The template for the first design, which was the starting binder, had 64 residues: QSREEFLREIFREYGENQHSFFMRAFYEYFEELEEQGLSQEENEELYDEFFDLAEELWDREMNQ
The target was the beta subunit of bacterial phenylalanine–tRNA ligase, in the stretch shown here: MKFSINWLREFVDLPENPEEIAELLTRAGVETENIETRGAKIDKVIVSQITASSRHPNADRLTVCEVHDGSGTKRQIVCGATNYKVGDKVPLALPGTKLPNGTEIRKSKLRGVESEGMLCSPIELGLGDDASGLLILSPDAKIGMPIGDLFPADTILDVEITPNRGDLLSHFGLAREIAA

This is the structural model for those sequences.
């Protein structure tokens, strides 16, 4: 079973770090199988705004976008998504960014057209498995802002519990009573 | 074989999202070629052949 520490902290006071939280659960008879960090590698991905889009001259499935990155100049980005419109704010992985899966983004040519980064879906950011295309950000998102400021980092505990013991919060309560 | 197996692994993970499939295939394969000293500027045909393979796989898998 996987549980978000951010979610747990909405219901119970958990100042402890993830390793200490795992120890509390062990006292209550709950074993942690894995501790996973999400969102930690998206701080080099920024908010951008699509200012133009056109058909890729050499690839029917691709488009050529112009985006603002907050630097005062436009970037050309080759994109494979269709769920956006001009004016949308989207995550931009700049050249030199290493995505959560380890892929390094760099300036490249895709079918003869220069691309100065990558526009991201939730999949690239480790924020979900949404298959619809790019992550469309709030119109209020500030261009050039690191995406990590919009998506707080989280820690996921993968714990082993029985089907009839779904109340993780009561295990924390018990563990603290024992420690006192 | 290895190119097709590589693309099939990417498709298995990202095939629901056309953008993710093509961009991930490009960046991961292109990174491998650059590490072998096969720069895109000097090897454009090789990079384009991989794009053709990716399109062929996508078409095959998405055409029921």
């Amino acid at each position: 079973m996987k549980f978000s520490i951010n979610w747990l902290r909405e219901f119970v006071d958990l100042p402890e770090n993830p390793e200490e939280i795992a120890e509390l659960l062990t006292r209550a008879g709950v074993e942690t199988e894995n501790i996973e960090t999400r969102g930690a590698k998206i701080d080099k991905v920024i908010v951008s705004q699509i200012t133009a889009s056109s058909r890729h001259p050499n690839a029917d499935r691709l488009t050529v976008c112009e985006v603002h990155d907050g630097s005062g100049t436009k970037r050309q980005i080759v994109c494979g998504a269709t769920n956006y419109k001009v004016g949308d704010k989207v995550p931009l992985a700049l050249p030199g960014t290493k995505l959560p899966n380890g892929t390094e983004i760099r300036k490249s040519k895709l079918r003869g057209v220069e691309s100065e980064g990558m526009l991201c879906s939730p999949i690239e950011l480790g924020l979900g498995d949404d298959a619809s295309g790019l992550l469309i950000l709030s119109p209020d998102a500030k261009i050039g802002m690191p995406i990590g400021d919009l998506f707080p980092a989280d820690t996921i505990l993968d714990v082993e519990i029985t089907p009839n013991r779904g109340d993780l919060l009561s295990h924390f309560g018990l563990a603290r009573e024992i420690a006192a | 074989q290895s190119r097709e197996e590589f693309l099939r692994e990417i498709f298995r993970e990202y095939g629901e999202n056309q953008h993710s499939f093509f961009m991930r295939a490009f960046y991961e394969y292109f990174e491998e070629l650059e590490e072998q000293g096969l720069s895109q500027e000097e090897n454009e045909e090789l990079y384009d052949e991989f794009f053709d393979l990716a399109e062929e796989l996508w078409d095959r898998e998405m055409n029921q």

The enzyme attaches phenylalanine to its tRNA for protein synthesis. No binder described here was made or assayed; the structures and the effects on binding are all computed.

The site on the target mixed several kinds of surface. Arg61, Arg106, Lys109 and Arg111 made much of it positively charged, while Glu104 and Glu124 were acidic. Leu62, Leu110, Met118 and Ile123 offered greasy patches, and the loops around Gly80 and Leu119 exposed backbone. The binder faced it mainly with helices 2 and 3, with Tyr14 of helix 1 and Asn17 of the following loop at one edge.

"The template" means the best design so far. Mutations entered it only when their design was predicted to bind better.

The first design carried Phe22Ser/Tyr27Arg/Glu28Asp, all on helix 2. Phe22 had packed on target Arg61, and Glu28 had hydrogen-bonded to Thr103. Tyr27 had packed on Thr103, Ile105, Arg106 and Met118 and hydrogen-bonded to the backbone of Arg106 and Gly117.

Under Phe22Ser/Tyr27Arg/Glu28Asp, binding to the target was predicted to be far worse, and the template stayed as it was. The model found no dependable placement for the binder, so there were no new contacts to read. One likely problem was Arg27, which would have brought positive charge towards Arg106.

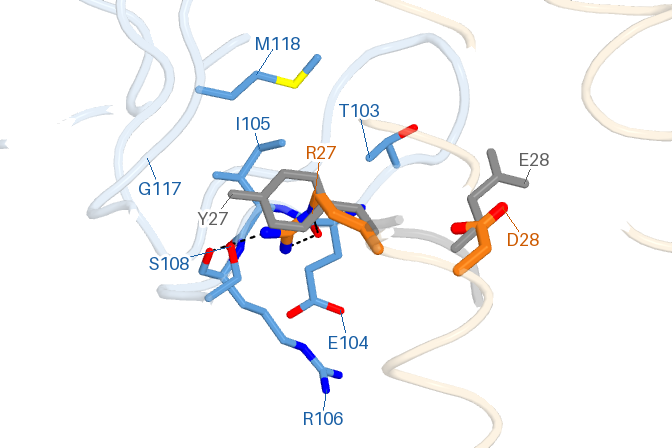
Close-up of Tyr27Arg/Glu28Asp, with the old side chains in gray, the new ones in orange and target residues, including Thr103, Arg106 and Met118, in blue. Here and below, any dashes link polar atoms that lie close in one sampled model; the text goes by what most predictions agree on, which may be fewer bonds.

Another design had Gln18Asp/Glu55Trp. Gln18, at the start of helix 2, had packed on target Arg61 and hydrogen-bonded to the backbone of Arg61 and Gly80. Glu55, on helix 3, had formed salt bridges with Arg61 and Arg111.

With Gln18Asp/Glu55Trp present, the binder's hold on the target was expected to loosen, so neither mutation was kept. Trp55 did pack on Ala59, Arg61, Leu62 and Arg111, but Asp18 only grazed Gly80, and the binder's Trp58 came away from Arg61. The shorter Asp18 probably could not replace glutamine's contacts.

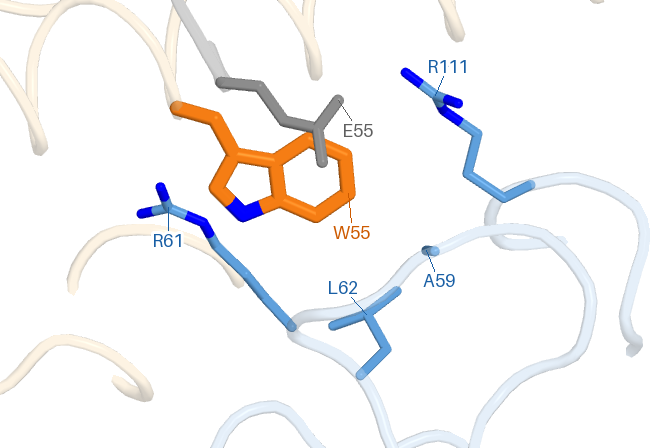
Close-up of Glu55Trp near target Ala59, Arg61, Leu62 and Arg111.

Ser20Asn/Phe22Glu changed two more positions on helix 2. Ser20 had hydrogen-bonded to target Ser121 and Glu124, and Phe22 had packed on Arg61.

Of the two, the template and the Ser20Asn/Phe22Glu variant, the better binder was predicted to be the template, by a wide margin. Yet Glu22 formed a salt bridge with Arg61, and Asn20 kept Ser121 and reached the backbone of Ala131. Contact with Glu124 was lost, as were Tyr14's packing on Ile123 and Gln18's contacts with Arg61. These losses may have mattered, but the contacts did not fully explain so large a drop.

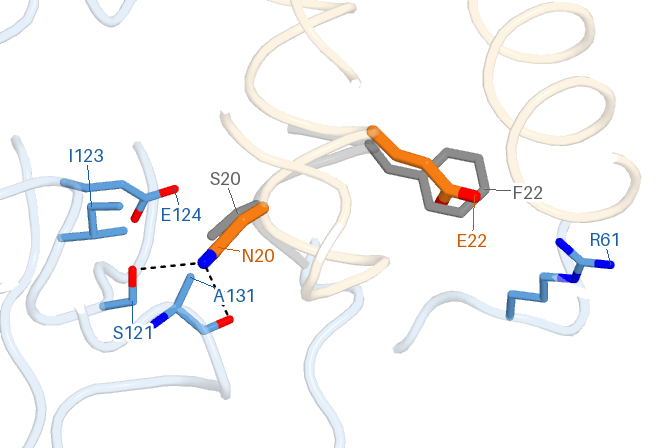
Close-up of Ser20Asn/Phe22Glu with target Arg61, Ser121, Ile123, Glu124 and Ala131.

Glu16Gly/Glu34Ala touched the rim. Glu16, in the loop before helix 2, had made marginal contact with target Ala131; Glu34, late in helix 2, had made equally little with Arg106.

Under Glu16Gly/Glu34Ala, binding to the target was predicted to be essentially unaffected, and the template was retained. Gly16 still brushed Ala131, while Ala34 had no lasting contact. Elsewhere, Glu44 lost its salt bridge with Lys109 as Asp48 gained one with Arg111. Little had depended on the two original side chains, which fits the small effect.

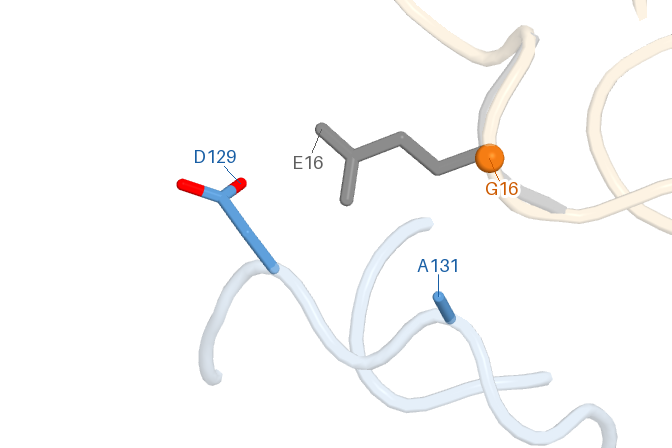
Close-up of Glu16Gly near target Asp129 and Ala131.

Tyr14Trp/Phe51Tyr exchanged aromatics for aromatics. Tyr14, on helix 1, had hydrogen-bonded to target Asn101 and packed on Ile123. Phe51, on helix 3, had packed on Ala59, Leu62 and Arg111.

With Tyr14Trp/Phe51Tyr present, the binder's hold on the target was expected to stay about the same, and the template did not change. Trp14 kept Ile123 but lost Asn101. Tyr51 kept all of Phe51's packing and added hydrogen bonds to the backbone of Asp60 and Arg61, while Glu55 lost its salt bridge with Arg111. Keeping an aromatic ring at both positions probably preserved most of the packing.

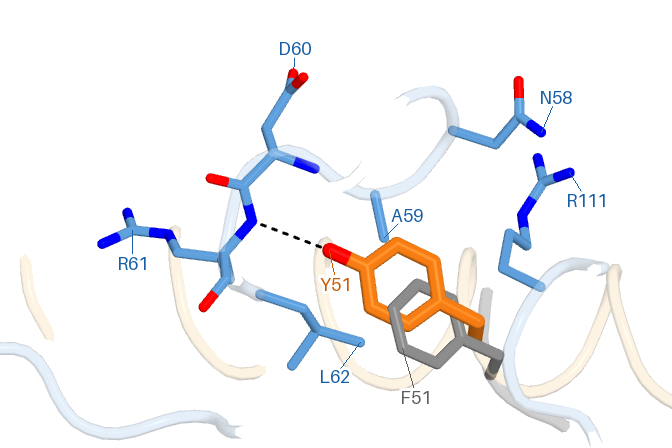
Close-up of Phe51Tyr with target Ala59, Asp60, Arg61, Leu62 and Arg111.

Glu31Pro/Phe51Lys returned to position 51. Glu31, within helix 2, had sat close to target Glu104, a pairing of like charges. Phe51 had the packing just described.

Of the two, the template and the Glu31Pro/Phe51Lys variant, the far better binder was predicted to be the template. The variant's position on the target could not be modelled with confidence, so its contacts could not be compared. Proline tends to disrupt a helix, which may have cost more than removing the Glu31–Glu104 clash could return, though Lys51 may have contributed.

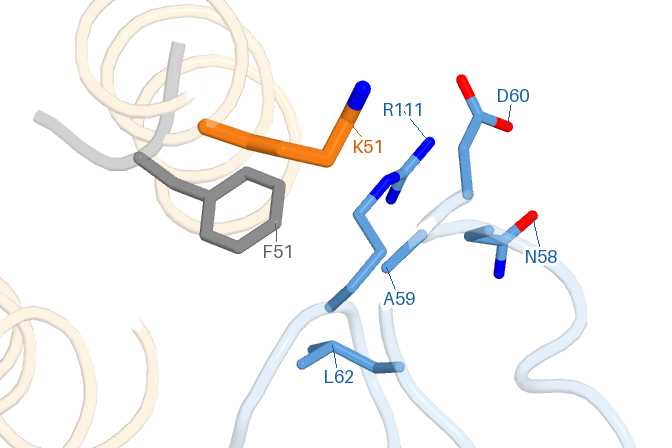
Close-up of Phe51Lys near target Ala59, Asp60, Leu62 and Arg111.

Gln18Asp/His19Leu altered neighbours at the start of helix 2. Gln18 had its contacts with target Arg61 and Gly80. His19 had packed on Cys79, Gly80, Ala81 and Leu134 and hydrogen-bonded to the backbone of Gly80 and Leu119.

Under Gln18Asp/His19Leu, binding to the target was predicted to be far worse, and the template stood. Again the model could not settle the binder on the site. Leucine cannot form the hydrogen bonds that His19's side chain had made, a plausible part of the loss.

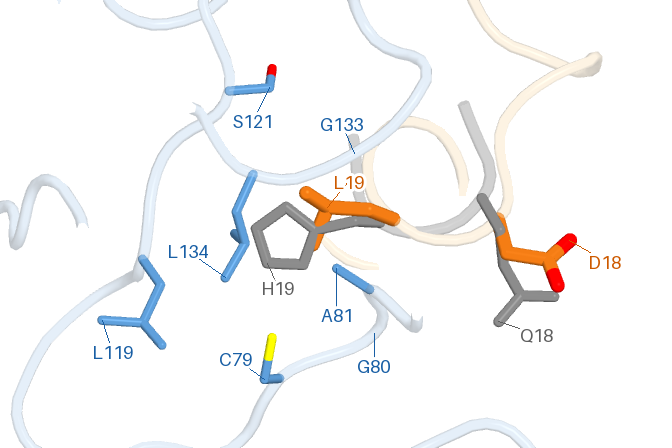
Close-up of Gln18Asp/His19Leu with target Gly80, Ala81, Leu119 and Leu134.

His19Trp/Ser20Ala changed His19, with the contacts above, and Ser20, which had hydrogen-bonded to target Ser121 and Glu124.

With His19Trp/Ser20Ala present, the binder's hold on the target was expected to loosen greatly; neither mutation was carried forward. Trp19 packed on Cys79, Gly80, Ala81, Met118 and Leu134 but made none of histidine's hydrogen bonds, and Ala20 merely skimmed Ala131. Gln18 also lost its backbone hydrogen bonds. The shared loss of polar contacts probably outweighed the larger ring's packing.

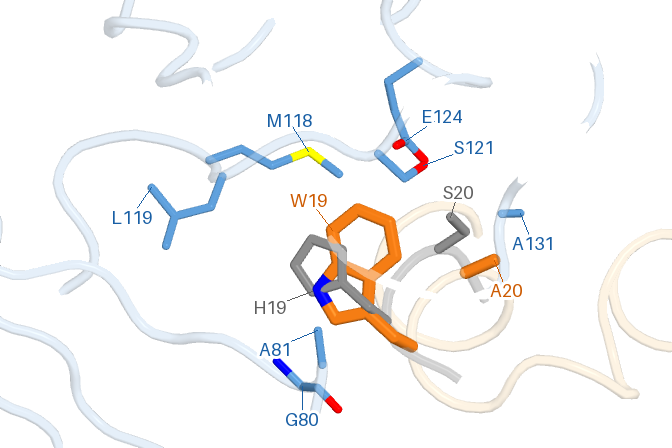
Close-up of His19Trp/Ser20Ala near target Gly80, Met118, Leu119, Ser121 and Glu124.

Phe30Tyr/Asp52Glu made two conservative changes. Phe30, on helix 2, had made slight contact with target Arg106 and Lys109. Asp52, on helix 3, had formed a salt bridge with Arg111.

Of the two, the template and the Phe30Tyr/Asp52Glu variant, neither was predicted to be clearly the better binder, and the template was left alone. Tyr30 packed on Arg106, Glu52 kept the salt bridge, and Glu28 lost its hydrogen bond to Thr103. Retaining the negative charge at 52 probably helped the design hold level.

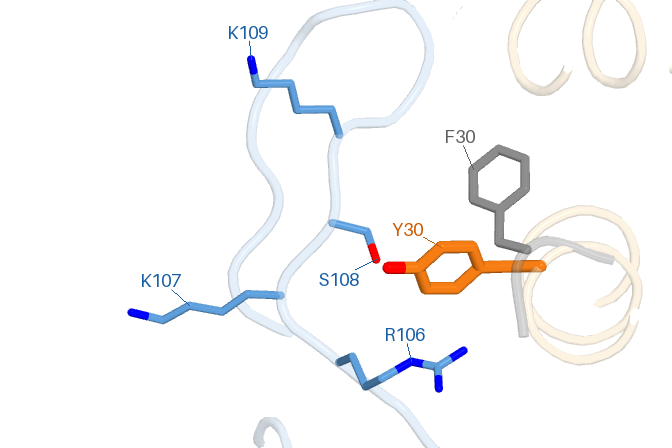
Close-up of Phe30Tyr near target Arg106, Lys107, Ser108 and Lys109.

Tyr27Leu/Glu55Ser removed a large aromatic and a charge. Tyr27 had its packing and backbone hydrogen bonds around target Arg106, and Glu55 its salt bridges with Arg61 and Arg111.

Under Tyr27Leu/Glu55Ser, binding to the target was predicted to be about the same, and the template was not replaced. Leu27 packed only on Thr103, Ser55 just reached Arg61, and Trp58 lost its packing there. The contacts suggested a cost that the prediction did not show.

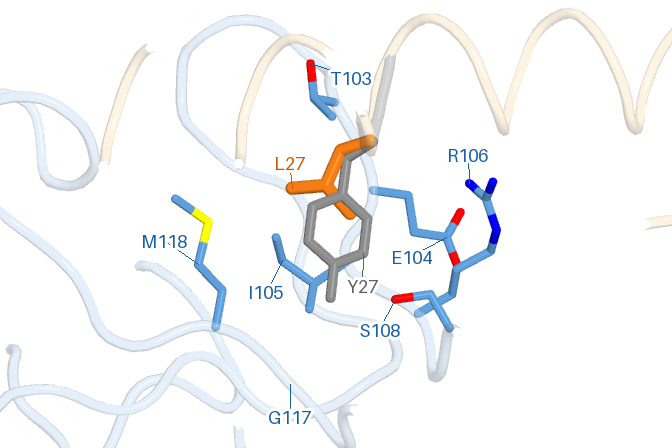
Close-up of Tyr27Leu with target Thr103, Ile105, Arg106 and Met118.

Tyr27Leu/Phe30Glu paired the same leucine with a different partner. Tyr27 had the contacts already given, and Phe30 its slight ones with target Arg106 and Lys109.

With Tyr27Leu/Phe30Glu present, the binder's hold on the target was expected to be maintained, and the template went on unaltered. Leu27 touched its surroundings only lightly, and Glu30 just met Ser108. Elsewhere, Met23 packed on Leu62, Arg24 formed a salt bridge with Glu124, and Asn17 hydrogen-bonded to the backbone of Gly133. Those gains may have offset the loss of the tyrosine.

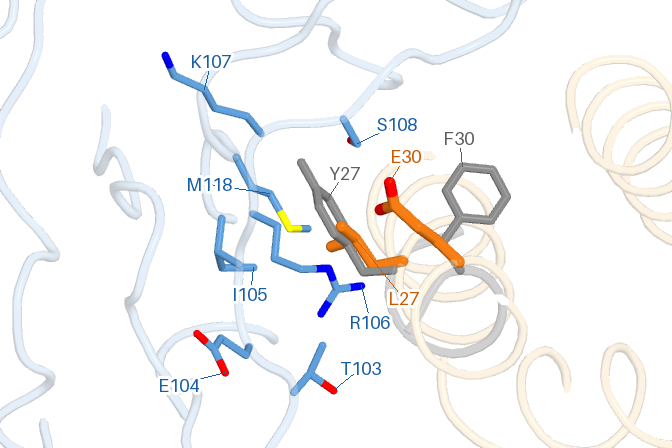
Close-up of Tyr27Leu/Phe30Glu with target Thr103, Arg106, Ser108 and Met118.

Phe30Leu/Glu34Arg/Asp52Glu combined three positions. Phe30 and Glu34 had made only marginal contacts, both with target Arg106 and Phe30 also with Lys109. Asp52 had its salt bridge with Arg111.

Of the two, the template and the Phe30Leu/Glu34Arg/Asp52Glu variant, the better binder was predicted to be the variant, so all three mutations entered the template. Leu30 only brushed Ser108, and Glu52 barely met Arg111. Arg34 packed on Arg106 despite their like charges, and Gln18 gained a hydrogen bond to Arg61. The contacts gave no clear reason for the improvement.

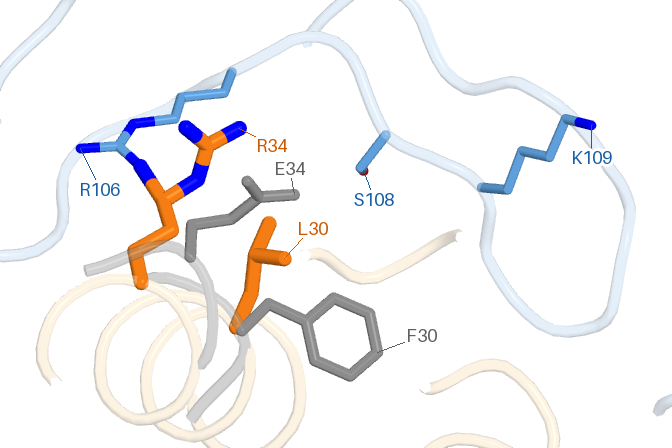
Close-up of Phe30Leu/Glu34Arg near target Arg106, Ser108 and Lys109.

Arg24Lys/Phe26His was built on that new template. On helix 2, Arg24 had hydrogen-bonded to target Thr103, and Phe26 had packed on Leu110.

Under Arg24Lys/Phe26His, binding to the target was predicted to be better, and both mutations joined the template. Lys24 kept its hydrogen bond to Thr103. His26 still packed on Leu110 and also hydrogen-bonded to Ser108. Tyr47 gained packing on Arg111, while Arg34 lost its packing on Arg106. Histidine's ability to combine ring packing with a polar contact may have helped.

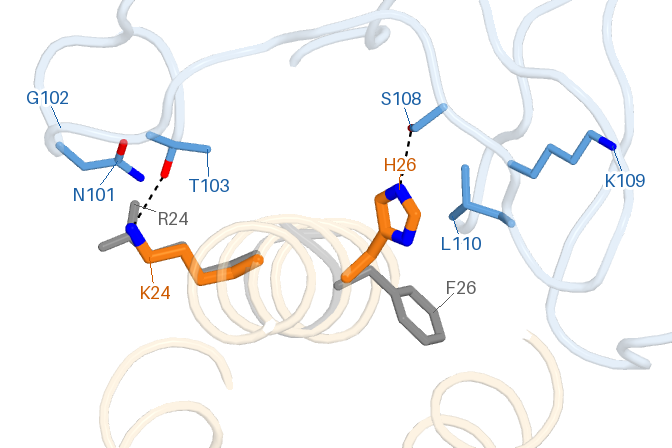
Close-up of Arg24Lys/Phe26His with target Asn101, Thr103, Ser108 and Leu110.

Met23Tyr/Leu30Lys again changed helix 2. Met23 had packed on target Leu110 and Met118, and Leu30 had made a hydrogen bond to Arg106 through its own backbone.

With Met23Tyr/Leu30Lys present, the binder's hold on the target was expected to loosen, and the template was kept. Tyr23 actually gained contacts, packing on Val78, Leu110 and Met118 and hydrogen-bonding to Ser115 and the backbone of Val78. Lys30 only grazed Ser108 and Lys109, and Gln40 lost its hydrogen bond to the backbone of Lys109. Placing Lys30 near positively charged Lys109 may have been unfavorable.

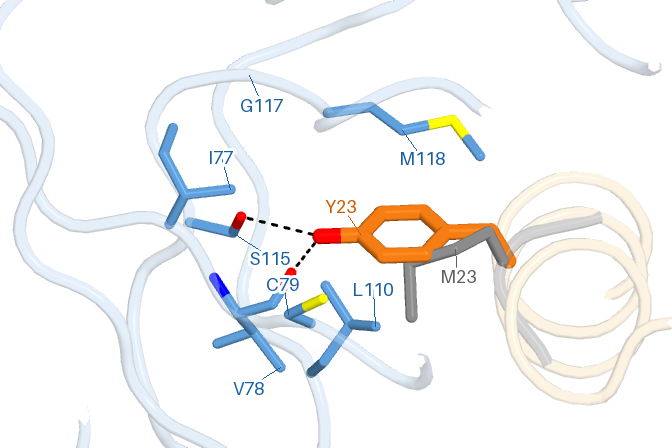
Close-up of Met23Tyr with target Val78, Leu110, Ser115 and Met118.

Glu16Gly/Gln40Phe revisited the loop and changed the start of helix 3. Glu16 had barely met target Ala131. Gln40 had packed on Lys109 and hydrogen-bonded to its backbone.

Of the two, the template and the Glu16Gly/Gln40Phe variant, the better binder was predicted to be the variant, and the template took on both mutations. Phe40 gave up the hydrogen bond but still packed on Lys109, Gly16 lightly touched Ala131 and Ser132, and Asp48 gained packing on Arg111. An aromatic ring can pack well against a long lysine side chain, which may have contributed.

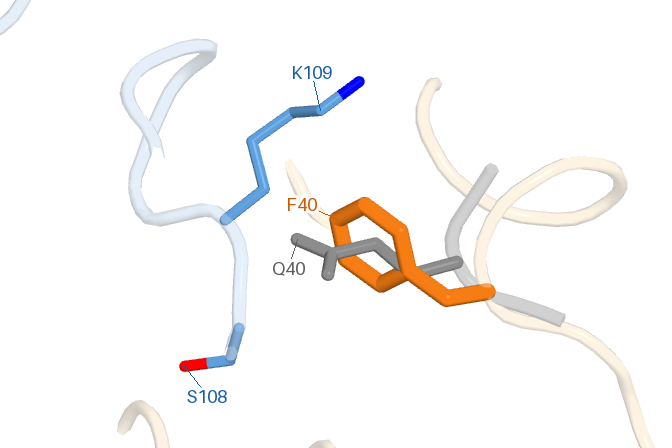
Close-up of Gln40Phe near target Ser108 and Lys109.

Gln18Leu/Phe51Leu put leucine at two positions. Gln18 had packed on target Arg61, hydrogen-bonded to its side chain and backbone, and hydrogen-bonded to the backbone of Gly80. Phe51 had packed on Leu62, Leu110 and Arg111.

Under Gln18Leu/Phe51Leu, binding to the target was predicted to be far worse, and the template remained in place. Leu18 kept only packing on Arg61, and Leu51 only packing on Arg111. Leucine could not supply glutamine's hydrogen bonds, nor could it match the reach of phenylalanine's ring, so either change may have hurt.

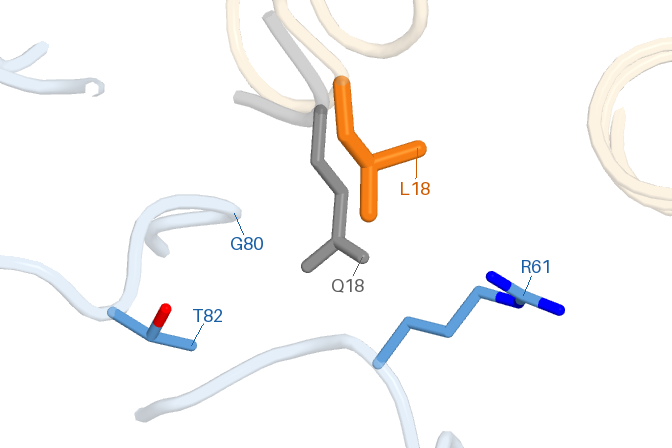
Close-up of Gln18Leu with target Arg61, Gly80 and Thr82.

Asp48Asn/Glu55Pro changed two positions on helix 3. Asp48 had packed on target Arg111 and formed a salt bridge with it; Glu55 had by then only slight contact with Ala59 and Asp60.

With Asp48Asn/Glu55Pro present, the binder's hold on the target was expected to be much the same, and the template was not updated. Asn48 still packed on Arg111 and hydrogen-bonded to it, Pro55 packed on Arg61, and Glu52 packed on Arg111. Gln18 lost its contacts with Arg61. The new packing may have balanced the lost charge pairing.

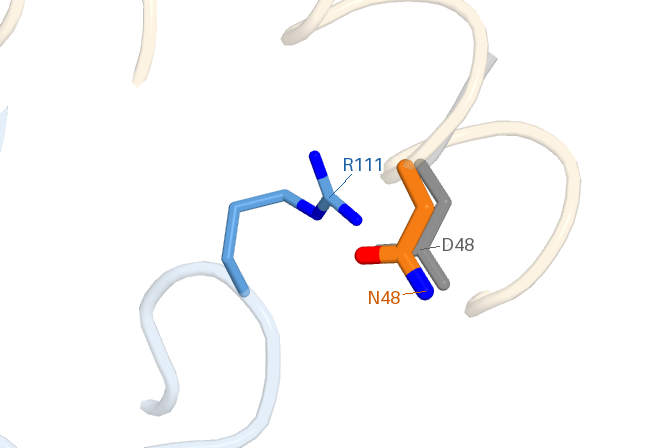
Close-up of Asp48Asn beside target Arg111.

Tyr14Leu/Glu52Gly/Asp59Asn spanned helices 1 and 3. Tyr14 had hydrogen-bonded to target Asn101 and packed on Ile123. Glu52 and Asp59 had formed salt bridges with Arg111 and Arg61, respectively.

Of the two, the template and the Tyr14Leu/Glu52Gly/Asp59Asn variant, the better binder was predicted to be the template, which therefore stood. Leu14 kept Ile123 but not Asn101, Gly52 scarcely met Arg111, and Asn59 held Arg61 by a hydrogen bond alone. Losing two negative charges opposite arginines was probably unfavorable.

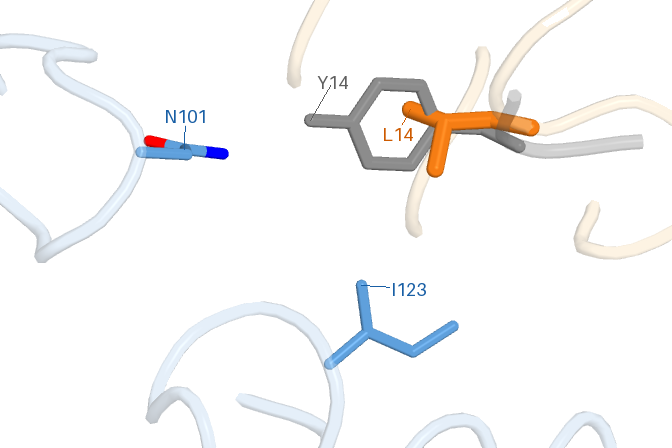
Close-up of Tyr14Leu near target Asn101 and Ile123.

The overall best was thus the template formed by Glu16Gly/Gln40Phe on top of the two earlier improvements. It was predicted to bind far better than the starting binder, with a confidently modelled interface: QSREEFLREIFREYGGNQHSFFMKAHYEYLEELREQGLSFEENEELYDEFFELAEELWDREMNQ

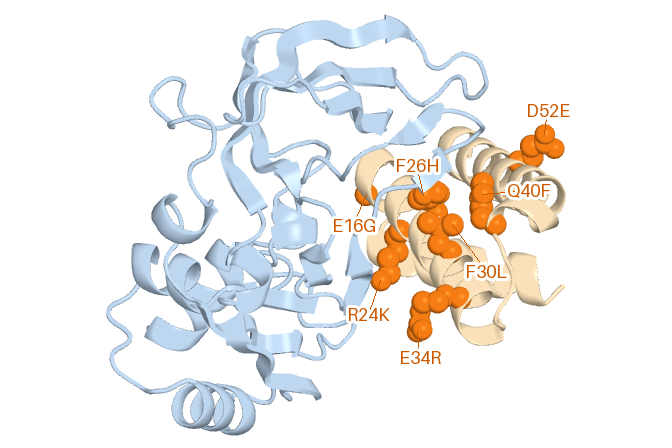
The whole final complex, with the target in pale blue, the binder in pale orange and the side chains that differ from the start as orange spheres.

For this target, the predictions favored a polar start to helix 2. Gln18 and His19 reached exposed backbone around Gly80, and Ser20 reached Ser121 and Glu124. Aspartate or leucine at 18, leucine or tryptophan at 19, and alanine or asparagine at 20 appeared only in designs predicted to be worse or far worse, though always alongside other mutations. Gln18's contacts with Arg61 alone seemed less critical, since one design lost them at no predicted cost.

Aromatic side chains were favored at 22 and 51. Serine and glutamate at 22, and lysine and leucine at 51, occurred in designs predicted to be far worse, while tyrosine at 51 was tolerated; here too, partners blur the blame. Position 27 accepted leucine twice, but arginine there was part of a poor design. At 14, tryptophan was tolerated, whereas leucine came in a weaker combination.

Helix 3 faced Arg61, Lys109 and Arg111, so acidic residues at 44, 48, 52 and 59 suited it. Aspartate and glutamate both served at 52, and asparagine was tolerated at 48, but losing the charges at 52 and 59 together, along with Tyr14, was predicted to weaken binding. Position 55 was more forgiving, with serine and proline both in designs that held level.

The improved designs also favored Gly16, Lys24, His26, Leu30, Arg34, Phe40 and Glu52, although their separate contributions remain unknown. The things to avoid were proline within helix 2, extra positive charge facing the basic patch without a demonstrated benefit, and trading the polar contacts near Gly80 for greasy bulk. More contacts did not always mean a better prediction.